# Antibody substitutions against a Chryseolinea SmpA / OmlA family protein

The target, a SmpA / OmlA family protein from Chryseolinea: MRTLPLIIGVFLAWNSVGQPMQDKHRPQFYDSTLNGLRLRDRASIERIMGITDNIVDHETEQTEIVNESGNQLLTMIFHPGDVINEFSEFKIEYNKERKLPKFRIYEKEFITGKGIRLGITKEQLLKTLGEPKEKKQDAWLYYYKQKNGLLYFGNYYFKDEMLDGFWFGEEYP

The starting Fv, with heavy (HC) and light (LC) chains each numbered sequentially: VH: EVQLVESGGGLVQPGGSLRLSCAASGFTLRYKFMHWVRQAPGKGLEWLGEIYARLGIKDYADSVKGRFTISADTSKNTAYLQMNSLRAEDTAVYYCAREEVLDDGLVIAYWGQGTLVTVSS VL: DIQMTQSPSSLSASVGDRVTITCRASQDIEDYLAWYQQKPGKAPKLLIYSASSLQSGVPSRFSGSGSGTDFTLTISSLQPEDFATYYCQQNYDDKYTFGQGTKVEIK

Predicted complex (target, then binder):
């Protein structure tokens, strides 16, 4: 379990609609939302899902959510000690094990703010995000150290040249 | 108390290999950027590379890319520098160091004492 | 890669002198610059970060200035414990590049 600083370096400036102001030096691959859910922004999660008290599963440090059909699984990762935001990472995969978690979002698929979704090709991902920092066997790694010390990362996993899962988030090292 | 203790330095012949260790205490190494920096006798500081073990992030200076490998064993809270194809110009004191987040910047704030590597026939 | 050039390579000064050391980056690095002090046989010690922010515990006679490509470390009144080698270091490009160092010697 990580403990984050409470005051300085944790927060981006906010615009008038409650969204973090983007860093002027943010790379093309920076992608911080999923179907309107924003990383480290509990208010956005409550607004979209209509859930209040029990969204946070303190026993597992995460919350699992399926899409409308149940064929896609979102895992939101909780980091206790965060002053404003309880979920700093989103992991998206096909629900191959047929999990039946407590929560469901009534969306046909999970889509990031930049349009990343399961099943796009490597070529489409490259056009959208640009060159990764590292290409591993079946995975692309993106990362960006923000000046305030916040580390953005994105891992994109492929099967048969198609996006099979991805995991993105922000954390303080 | 944060401590970094390098070990594994010594005398090695050109073309040889050596592995340095950096034992960390007072923090969990997995969640910190760790750095290797060297200093040849009478010369300045040269950054060699970094690792963030949680996410498998590694980066190297061009001068050592391909010959040096940075790794970590998070169960031992230890970082490693594997040095291959050593040359006389690799003779230096090797430091491991931990990156720190300050209120408006990233710095290398915690340094070990260093371990001497001598590459000589 | 970003190159960092310090000037002068060495200098001689007396206790009480005002000392100025410069660092030039090969490209705009905004304020992503730190200054370190190193004494013989010791690991470097951080003095200044983000070009001008003073590290905790560092005497106020040390100050940093500059942005972009040209940076300055100033010691307003040199003390006996300040005879050391000083390094600038950038981290704008995900690499940590040091200048070649400036040795400050007693006159």
């Amino acid at each position: 379990m990580r403990t984050l600083p409470l005051i300085i370096g944790v927060f981006l400036a906010w615009n008038s609609v409650g969204q973090p102001m983007q860093d002027k030096h943010r790379p093309q691959f920076y992608d911080s939302t999923l179907n309107g859910l924003r990383l480290r922004d509990r208010a956005s999660i409550e607004r979209i899902m209509g859930i209040t008290d029990n969204i946070v599963d303190h026993e597992t440090e995460q919350t699992e959510i399926v899409n409308e059909s149940g064929n896609q699984l979102l895992t939101m990762i909780f980091h206790p000690g965060d002053v404003i935001n309880e979920f700093s990472e989103f992991k998206i995969e096909y629900n191959k094990e047929r999990k039946l978690p407590k929560f469901r979002i009534y969306e046909k698929e999970f889509i990031t703010g930049k349009g990343i979704r399961l099943g796009i090709t490597k070529e489409q991902l490259l056009k959208t995000l640009g060159e990764p920092k590292e290409k591993k066997q079946d995975a692309w790694l993106y990362y960006y150290k923000q000046k305030n010390g916040l580390l953005y990362f994105g891992n994109y996993y492929f099967k048969d040249e198609m996006l099979d899962g991805f995991w993105f988030g922000e954390e303080y090292p | 108390e944060v401590q970094l203790v390098e070990s594994g330095g010594g005398l090695v012949q050109p073309g040889g290999s050596l592995r340095l260790s950096c034992a960390a205490s007072g923090f969990t190494l997995r969640y910190k950027f760790m750095h290797w920096v060297r200093q040849a006798p009478g010369k300045g500081l040269e950054w060699l590379g970094e690792i963030y073990a949680r996410l498998g992030i590694k980066d190297y200076a061009d001068s050592v890319k391909g010959r040096f490998t940075i790794s970590a064993d998070t169960s031992k809270n230890t970082a490693y520098l594997q040095m291959n194809s050593l040359r006389a110009e690799d003779t230096a004191v090797y430091y491991c160091a931990r990156e720190e987040v300050l209120d408006d910047g990233l710095v290398i704030a915690y340094w070990g004492q260093g371990t001497l590597v001598t590459v000589s026939s | 890669d970003i190159q960092m050039t310090q000037s002068p390579s060495s200098l001689s000064a007396s206790v009480g002198d005002r000392v100025t050391i410069t660092c030039r980056a090969s490209q705009d690095i905004e304020d992503y610059l730190a200054w370190y002090q190193q004494k013989p046989g010791k690991a470097p010690k951080l003095l200044i970060y983000s070009a001008s922010s003073l590290q905790s515990g560092v005497p106020s006679r040390f100050s940093g200035s500059g942005s972009g490509t040209d940076f300055t470390l100033t010691i307003s009144s040199l003390q006996p414990e300040d005879f050391a080698t000083y390094y600038c270091q950038q981290n704008y490009d995900d690499k940590y590049t040091f200048g070649q160092g400036t040795k400050v010697e007693i006159k």

All structures and outcomes here are computed predictions, untested by experiment.

## HC p.Phe33Tyr and LC p.Tyr96Ala

HC Phe33 in CDR-H1 rests against target Lys145, Leu151 and Pro173, while LC Tyr96 in CDR-L3 hydrogen-bonds to Lys145. Substituting both gives a design that scores far below the start. HC Tyr33 keeps the same neighbours, but LC Ala96 makes no lasting contact. The lost hydrogen bond may be responsible, although the added hydroxyl could also contribute.

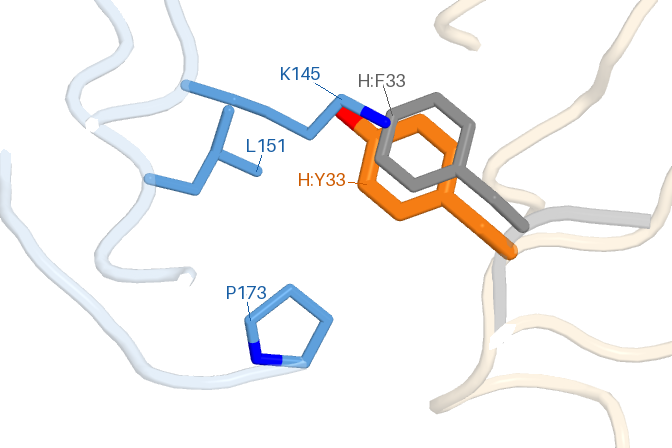
HC p.Phe33Tyr beside target Lys145, Leu151 and Pro173, with the old side chain gray, the new one orange and target residues blue. These views use one predicted model apiece and draw its polar contacts as dashes; a bond that most other predictions lack is treated as absent in the text.

## HC p.Tyr52Arg and HC p.Arg54Gln

In CDR-H2, HC Tyr52 covers target Leu151, Glu171 and Pro173 and hydrogen-bonds to Glu171; HC Arg54 forms salt bridges with Glu89 and Glu171. The design underperforms heavily in silico. No reliable binding mode emerges, perhaps because moving the positive charge sacrifices both the ring and the original ion pairs.

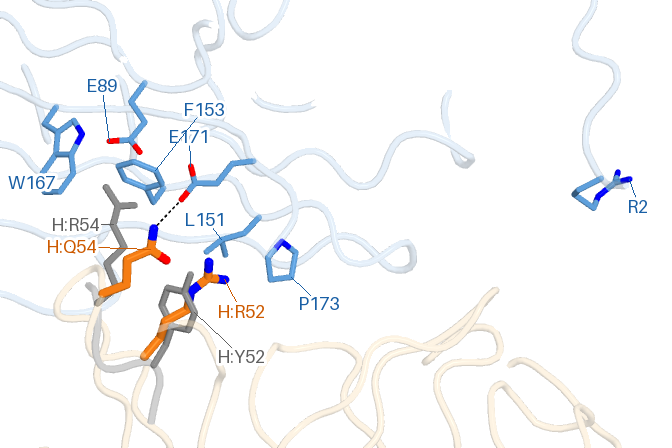
HC p.Tyr52Arg and p.Arg54Gln near target Glu89, Leu151, Glu171 and Pro173.

## HC p.Arg54His, LC p.Tyr32Lys and LC p.Asp94Glu

HC Arg54 bridges the target's two glutamates, LC Tyr32 in CDR-L1 lies against target Lys147, and LC Asp94 grazes Lys133. Predicted affinity decreases. HC His54 hydrogen-bonds to Glu89 and meets Trp167, but forms neither salt bridge. LC Lys32 places a like charge beside Lys147, which loses its salt bridge to LC Asp31, and LC Glu94 remains peripheral. Poorer charge pairing is a plausible cause.

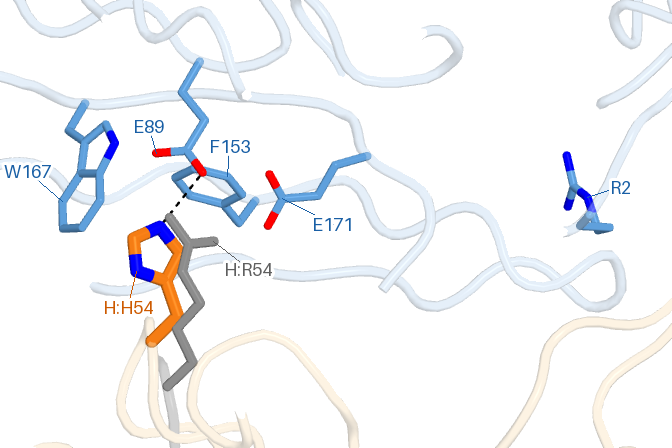
HC p.Arg54His near target Glu89, Trp167 and Glu171.

## HC p.Tyr31Asn and HC p.Asp104Gly

HC Tyr31 only brushes target Pro173, and HC Asp104 in CDR-H3 hydrogen-bonds through its backbone to Lys147. This design outperforms the start in silico, and both substitutions are carried forward. Neither new residue makes much contact, but HC Gly105 gains a backbone hydrogen bond with Lys147, and HC Val101 shifts from Gly149 to Tyr172 and Pro173. Glycine's flexibility may let the loop settle differently.

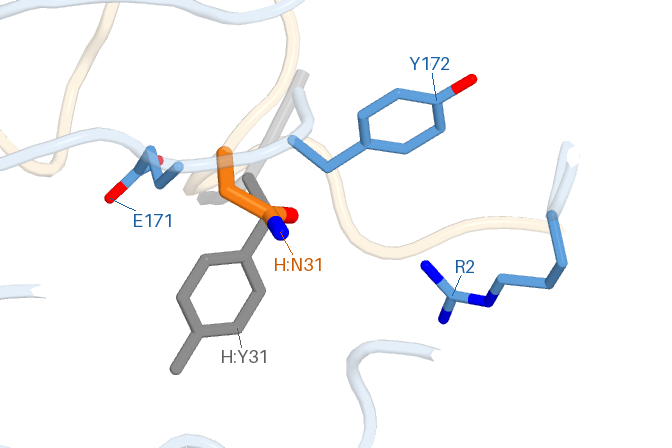
HC p.Tyr31Asn near target Glu171 and Tyr172.

## HC p.Phe33Glu, HC p.Ile57Leu and LC p.Tyr32Ser

HC Phe33 contacts target Lys145 and Leu151, HC Ile57 contacts Tyr143, and LC Tyr32 contacts Lys147. The result is expected to be a much weaker binder than the best design so far. Its placement on the target is uncertain, so contacts offer no explanation, though a carboxylate beside Leu151 could be costly.

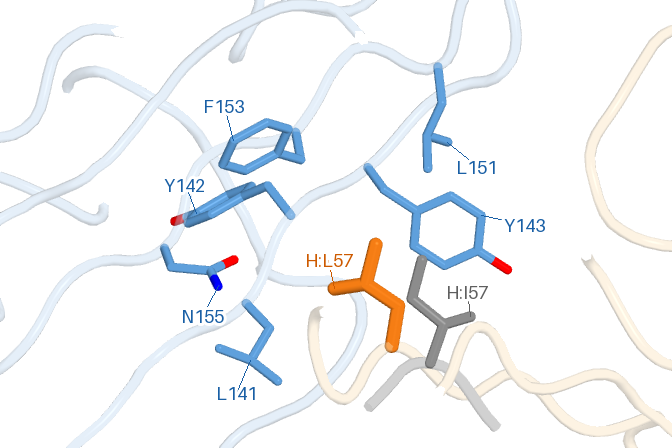
HC p.Ile57Leu near target Leu141, Tyr143 and Leu151.

## HC p.Lys32Ala and HC p.Leu106Val

Both original side chains lean on target Pro173, and HC Leu106 also reaches Lys145. Shortening them lowers predicted affinity. HC Ala32 loses contact, HC Val106 merely skims Gln146, Lys147 and Gly149, and the HC Gly105 hydrogen bond disappears. The smaller residues probably leave this surface underfilled.

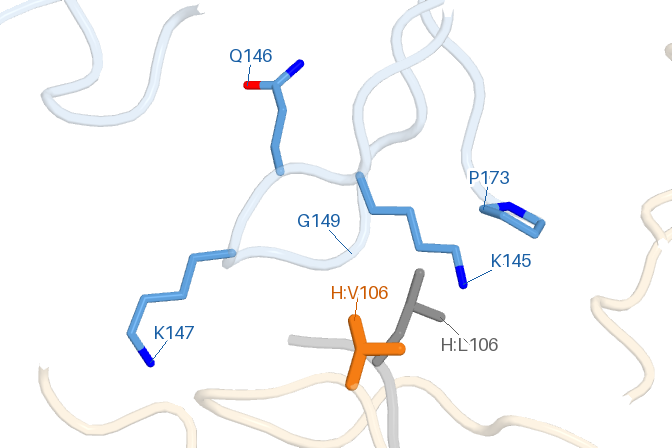
HC p.Leu106Val near target Lys145, Gln146, Lys147, Gly149 and Pro173.

## HC p.Asn31Tyr and LC p.Tyr32His

HC Asn31 lightly touches target Glu171 and Pro173, while LC Tyr32 supports Lys147. The design scores below the best design so far. The restored HC Tyr31 again just brushes Pro173, and LC His32 loses Lys147, suggesting that the smaller ring covers the lysine less well.

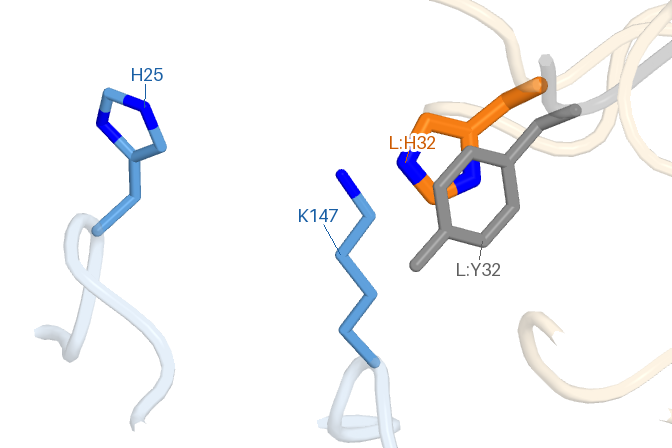
LC p.Tyr32His near target His25 and Lys147.

## HC p.Glu99Asp and LC p.Tyr92Val

HC Glu99 pairs with target Lys145, and LC Tyr92 lies against His25 and hydrogen-bonds to it. Predicted affinity is essentially unchanged, and neither substitution is kept. Both new residues lose contact, while HC Phe33 regains Pro173. The lost interactions may be dispensable, possibly because HC Glu50 also pairs with Lys145.

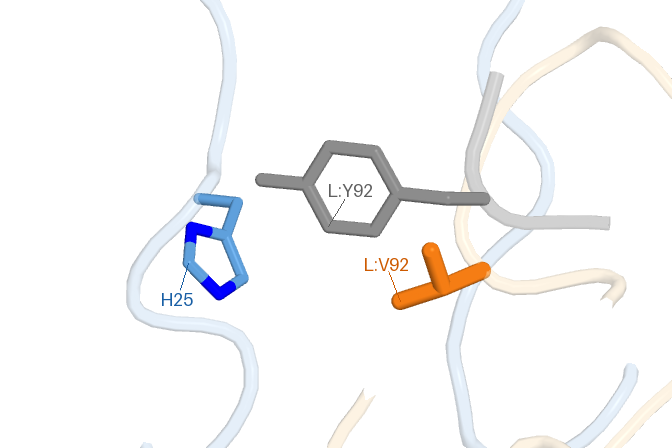
LC p.Tyr92Val near target His25.

## HC p.Tyr52Asp and LC p.Glu30Tyr

HC Tyr52 spans target Leu151, Glu171 and Pro173, and LC Glu30 hydrogen-bonds to His25. In silico, the pair underperforms the best design so far. HC Asp52 puts a negative charge near Glu171, while LC Tyr30 moves to Lys24. Repulsion and the missing ring likely outweigh the new contacts that HC Asn31 and HC Leu55 make nearby.

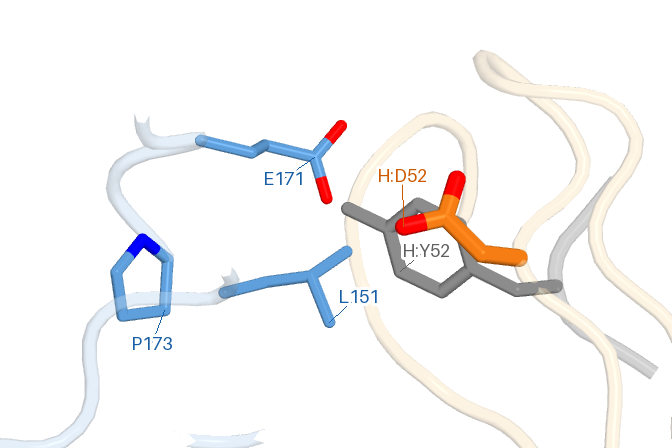
HC p.Tyr52Asp near target Leu151, Glu171 and Pro173.

## HC p.Glu50Tyr and HC p.Leu106Phe

HC Glu50 forms a salt bridge with target Lys145, and HC Leu106 sits against Lys145 and Pro173. Predicted affinity increases, making this the best design so far. HC Tyr50 trades the salt bridge for a hydrogen bond to Tyr143, and HC Phe106 extends the contact to Gly149, although the HC Gly105 hydrogen bond goes. A flat ring may suit the surface left open by the target's glycine, but the two contributions cannot be separated.

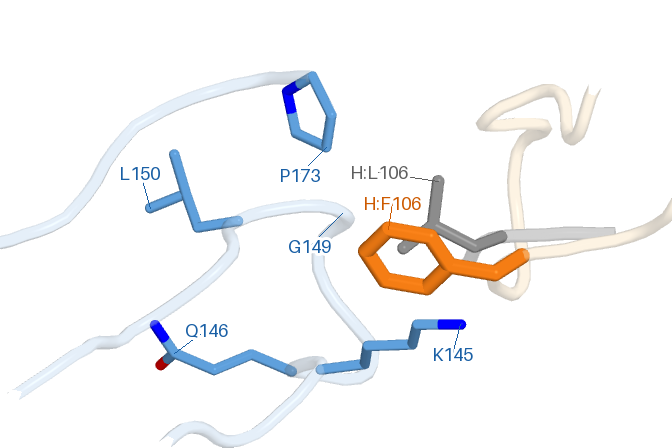
HC p.Leu106Phe near target Lys145, Gly149 and Pro173.

## HC p.Leu55Phe and HC p.Ile57Val

In CDR-H2, HC Leu55 meets target Phe153 and Trp167, and HC Ile57 meets Leu141 and Tyr143. A weaker binder is expected. HC Phe55 exchanges Trp167 for Leu151 and gains a backbone hydrogen bond to Lys136; HC Val57 keeps both partners. Elsewhere, HC Tyr52 packs less against Glu171 and HC Gly104 loses a backbone hydrogen bond to Lys147, hinting at a less favourable fit.

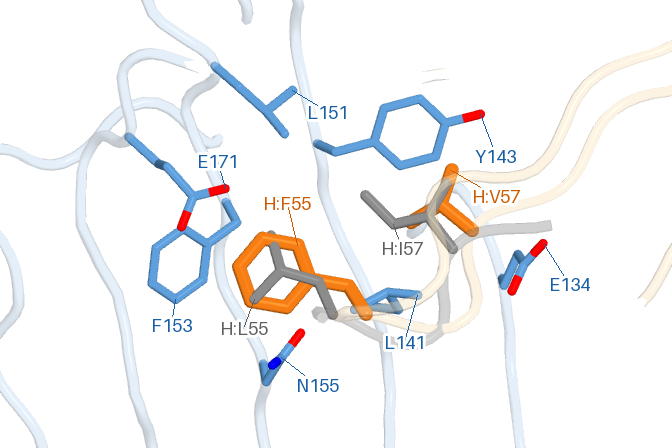
HC p.Leu55Phe and p.Ile57Val near target Leu141, Tyr143, Leu151 and Phe153.

## HC p.Phe33Ile, HC p.Tyr50Glu and HC p.Ile57Val

HC Phe33 covers target Lys145 and Leu151, HC Tyr50 hydrogen-bonds to Tyr143, and HC Ile57 adjoins Leu141 and Tyr143. The design scores far below the best design so far. HC Glu50 bonds to both Tyr143 and Lys145, and HC Val57 retains its neighbours, but HC Ile33 hardly reaches the target. Shrinking two hydrophobic side chains together may loosen the packing.

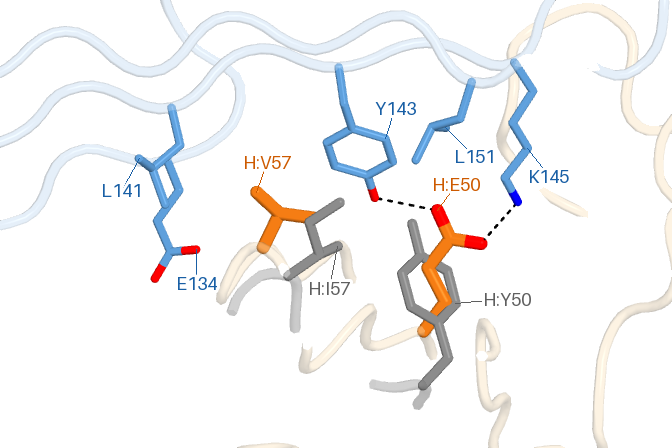
HC p.Ile57Val and p.Tyr50Glu near target Leu141, Tyr143 and Lys145.

## HC p.Tyr52Ile and HC p.Ile57Leu

HC Tyr52 engages target Leu151, Glu171 and Pro173, alongside HC Ile57 on Leu141 and Tyr143. Predicted affinity decreases sharply. HC Leu57 preserves its contacts, whereas HC Ile52 only grazes Leu151 and cannot hydrogen-bond to Glu171. Hydrophobicity alone seems unable to replace the tyrosine, though the leucine may share the cost.

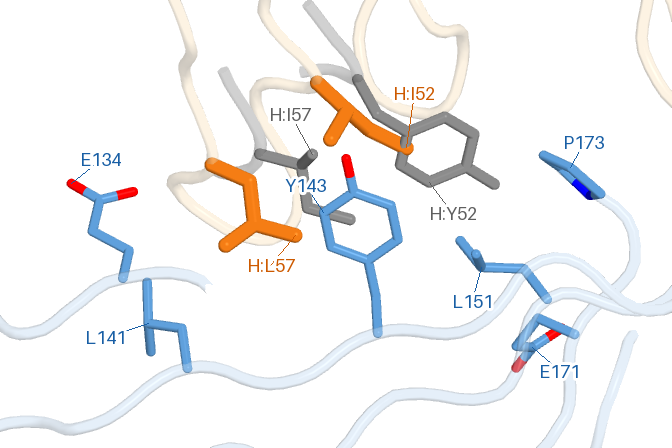
HC p.Ile57Leu and p.Tyr52Ile near target Leu141, Tyr143, Leu151 and Glu171.

## HC p.Phe33Ile, HC p.Tyr50Glu and HC p.Leu55Phe

HC Phe33 contacts target Lys145 and Leu151, HC Tyr50 bonds to Tyr143, and HC Leu55 contacts Phe153 and Trp167. This combination outperforms the best design so far in silico and is adopted. HC Ile33 now fits against Tyr143, Lys145 and Leu151, and HC Glu50 bonds to Tyr143 and Lys145. HC Phe55 spans Phe153, Asn155 and Trp167, with a backbone hydrogen bond to Lys136. All three substitutions appeared earlier in lower-scoring designs containing HC Val57, so they may depend on HC Ile57 or on one another.

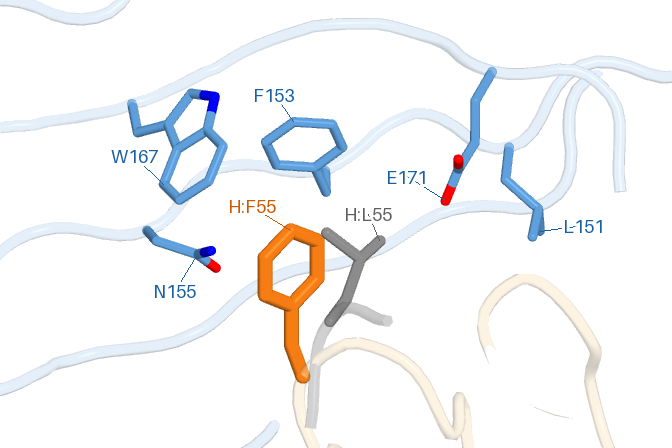
HC p.Leu55Phe near target Phe153, Asn155 and Trp167.

## What the predictions favor

This last design is the best overall, scoring far above the start with a confidently modelled interface. It carries HC p.Tyr31Asn, p.Phe33Ile, p.Leu55Phe, p.Asp104Gly and p.Leu106Phe.

Its sequence is: VH: EVQLVESGGGLVQPGGSLRLSCAASGFTLRNKIMHWVRQAPGKGLEWLGEIYARFGIKDYADSVKGRFTISADTSKNTAYLQMNSLRAEDTAVYYCAREEVLDGGFVIAYWGQGTLVTVSS VL: DIQMTQSPSSLSASVGDRVTITCRASQDIEDYLAWYQQKPGKAPKLLIYSASSLQSGVPSRFSGSGSGTDFTLTISSLQPEDFATYYCQQNYDDKYTFGQGTKVEIK

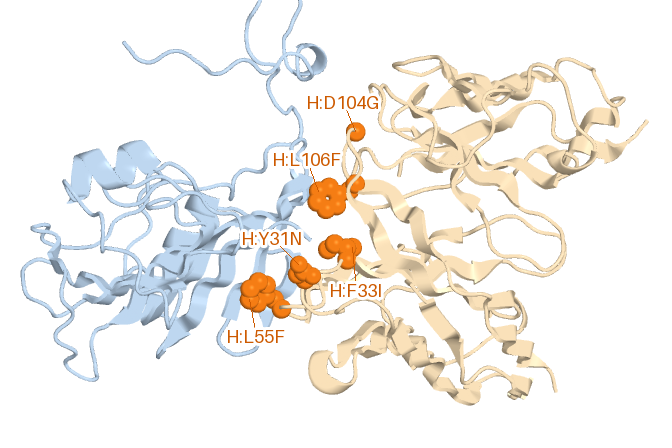
The final complex, with the target pale blue, the binder pale orange and side chains that differ from the start as orange spheres.

The predictions favor hydrophobic coverage of the target's strands, with HC Ile33 and HC Ile57 around Tyr143, HC Phe55 on Phe153 and Trp167, and HC Phe106 across Lys145, Gly149, Leu151 and Pro173. They also favor matched polar partners: HC Tyr52 and HC Arg54 at target Glu171, and HC Glu50 and LC Tyr96 at Lys145, although neither the HC Glu50 nor the HC Glu99 salt bridge appears indispensable. Near the target's loops, the preferred residues are LC Tyr32 against Lys147 and the smaller HC Asn31 and HC Gly104.

Designs score lower when they place like charges beside target Glu171 or Lys147, shorten HC Lys32 and HC Leu106 together, or replace HC Tyr52, HC Arg54, HC Ile57 or LC Tyr32. Because substitutions always come in groups, these preferences are inferences about combinations.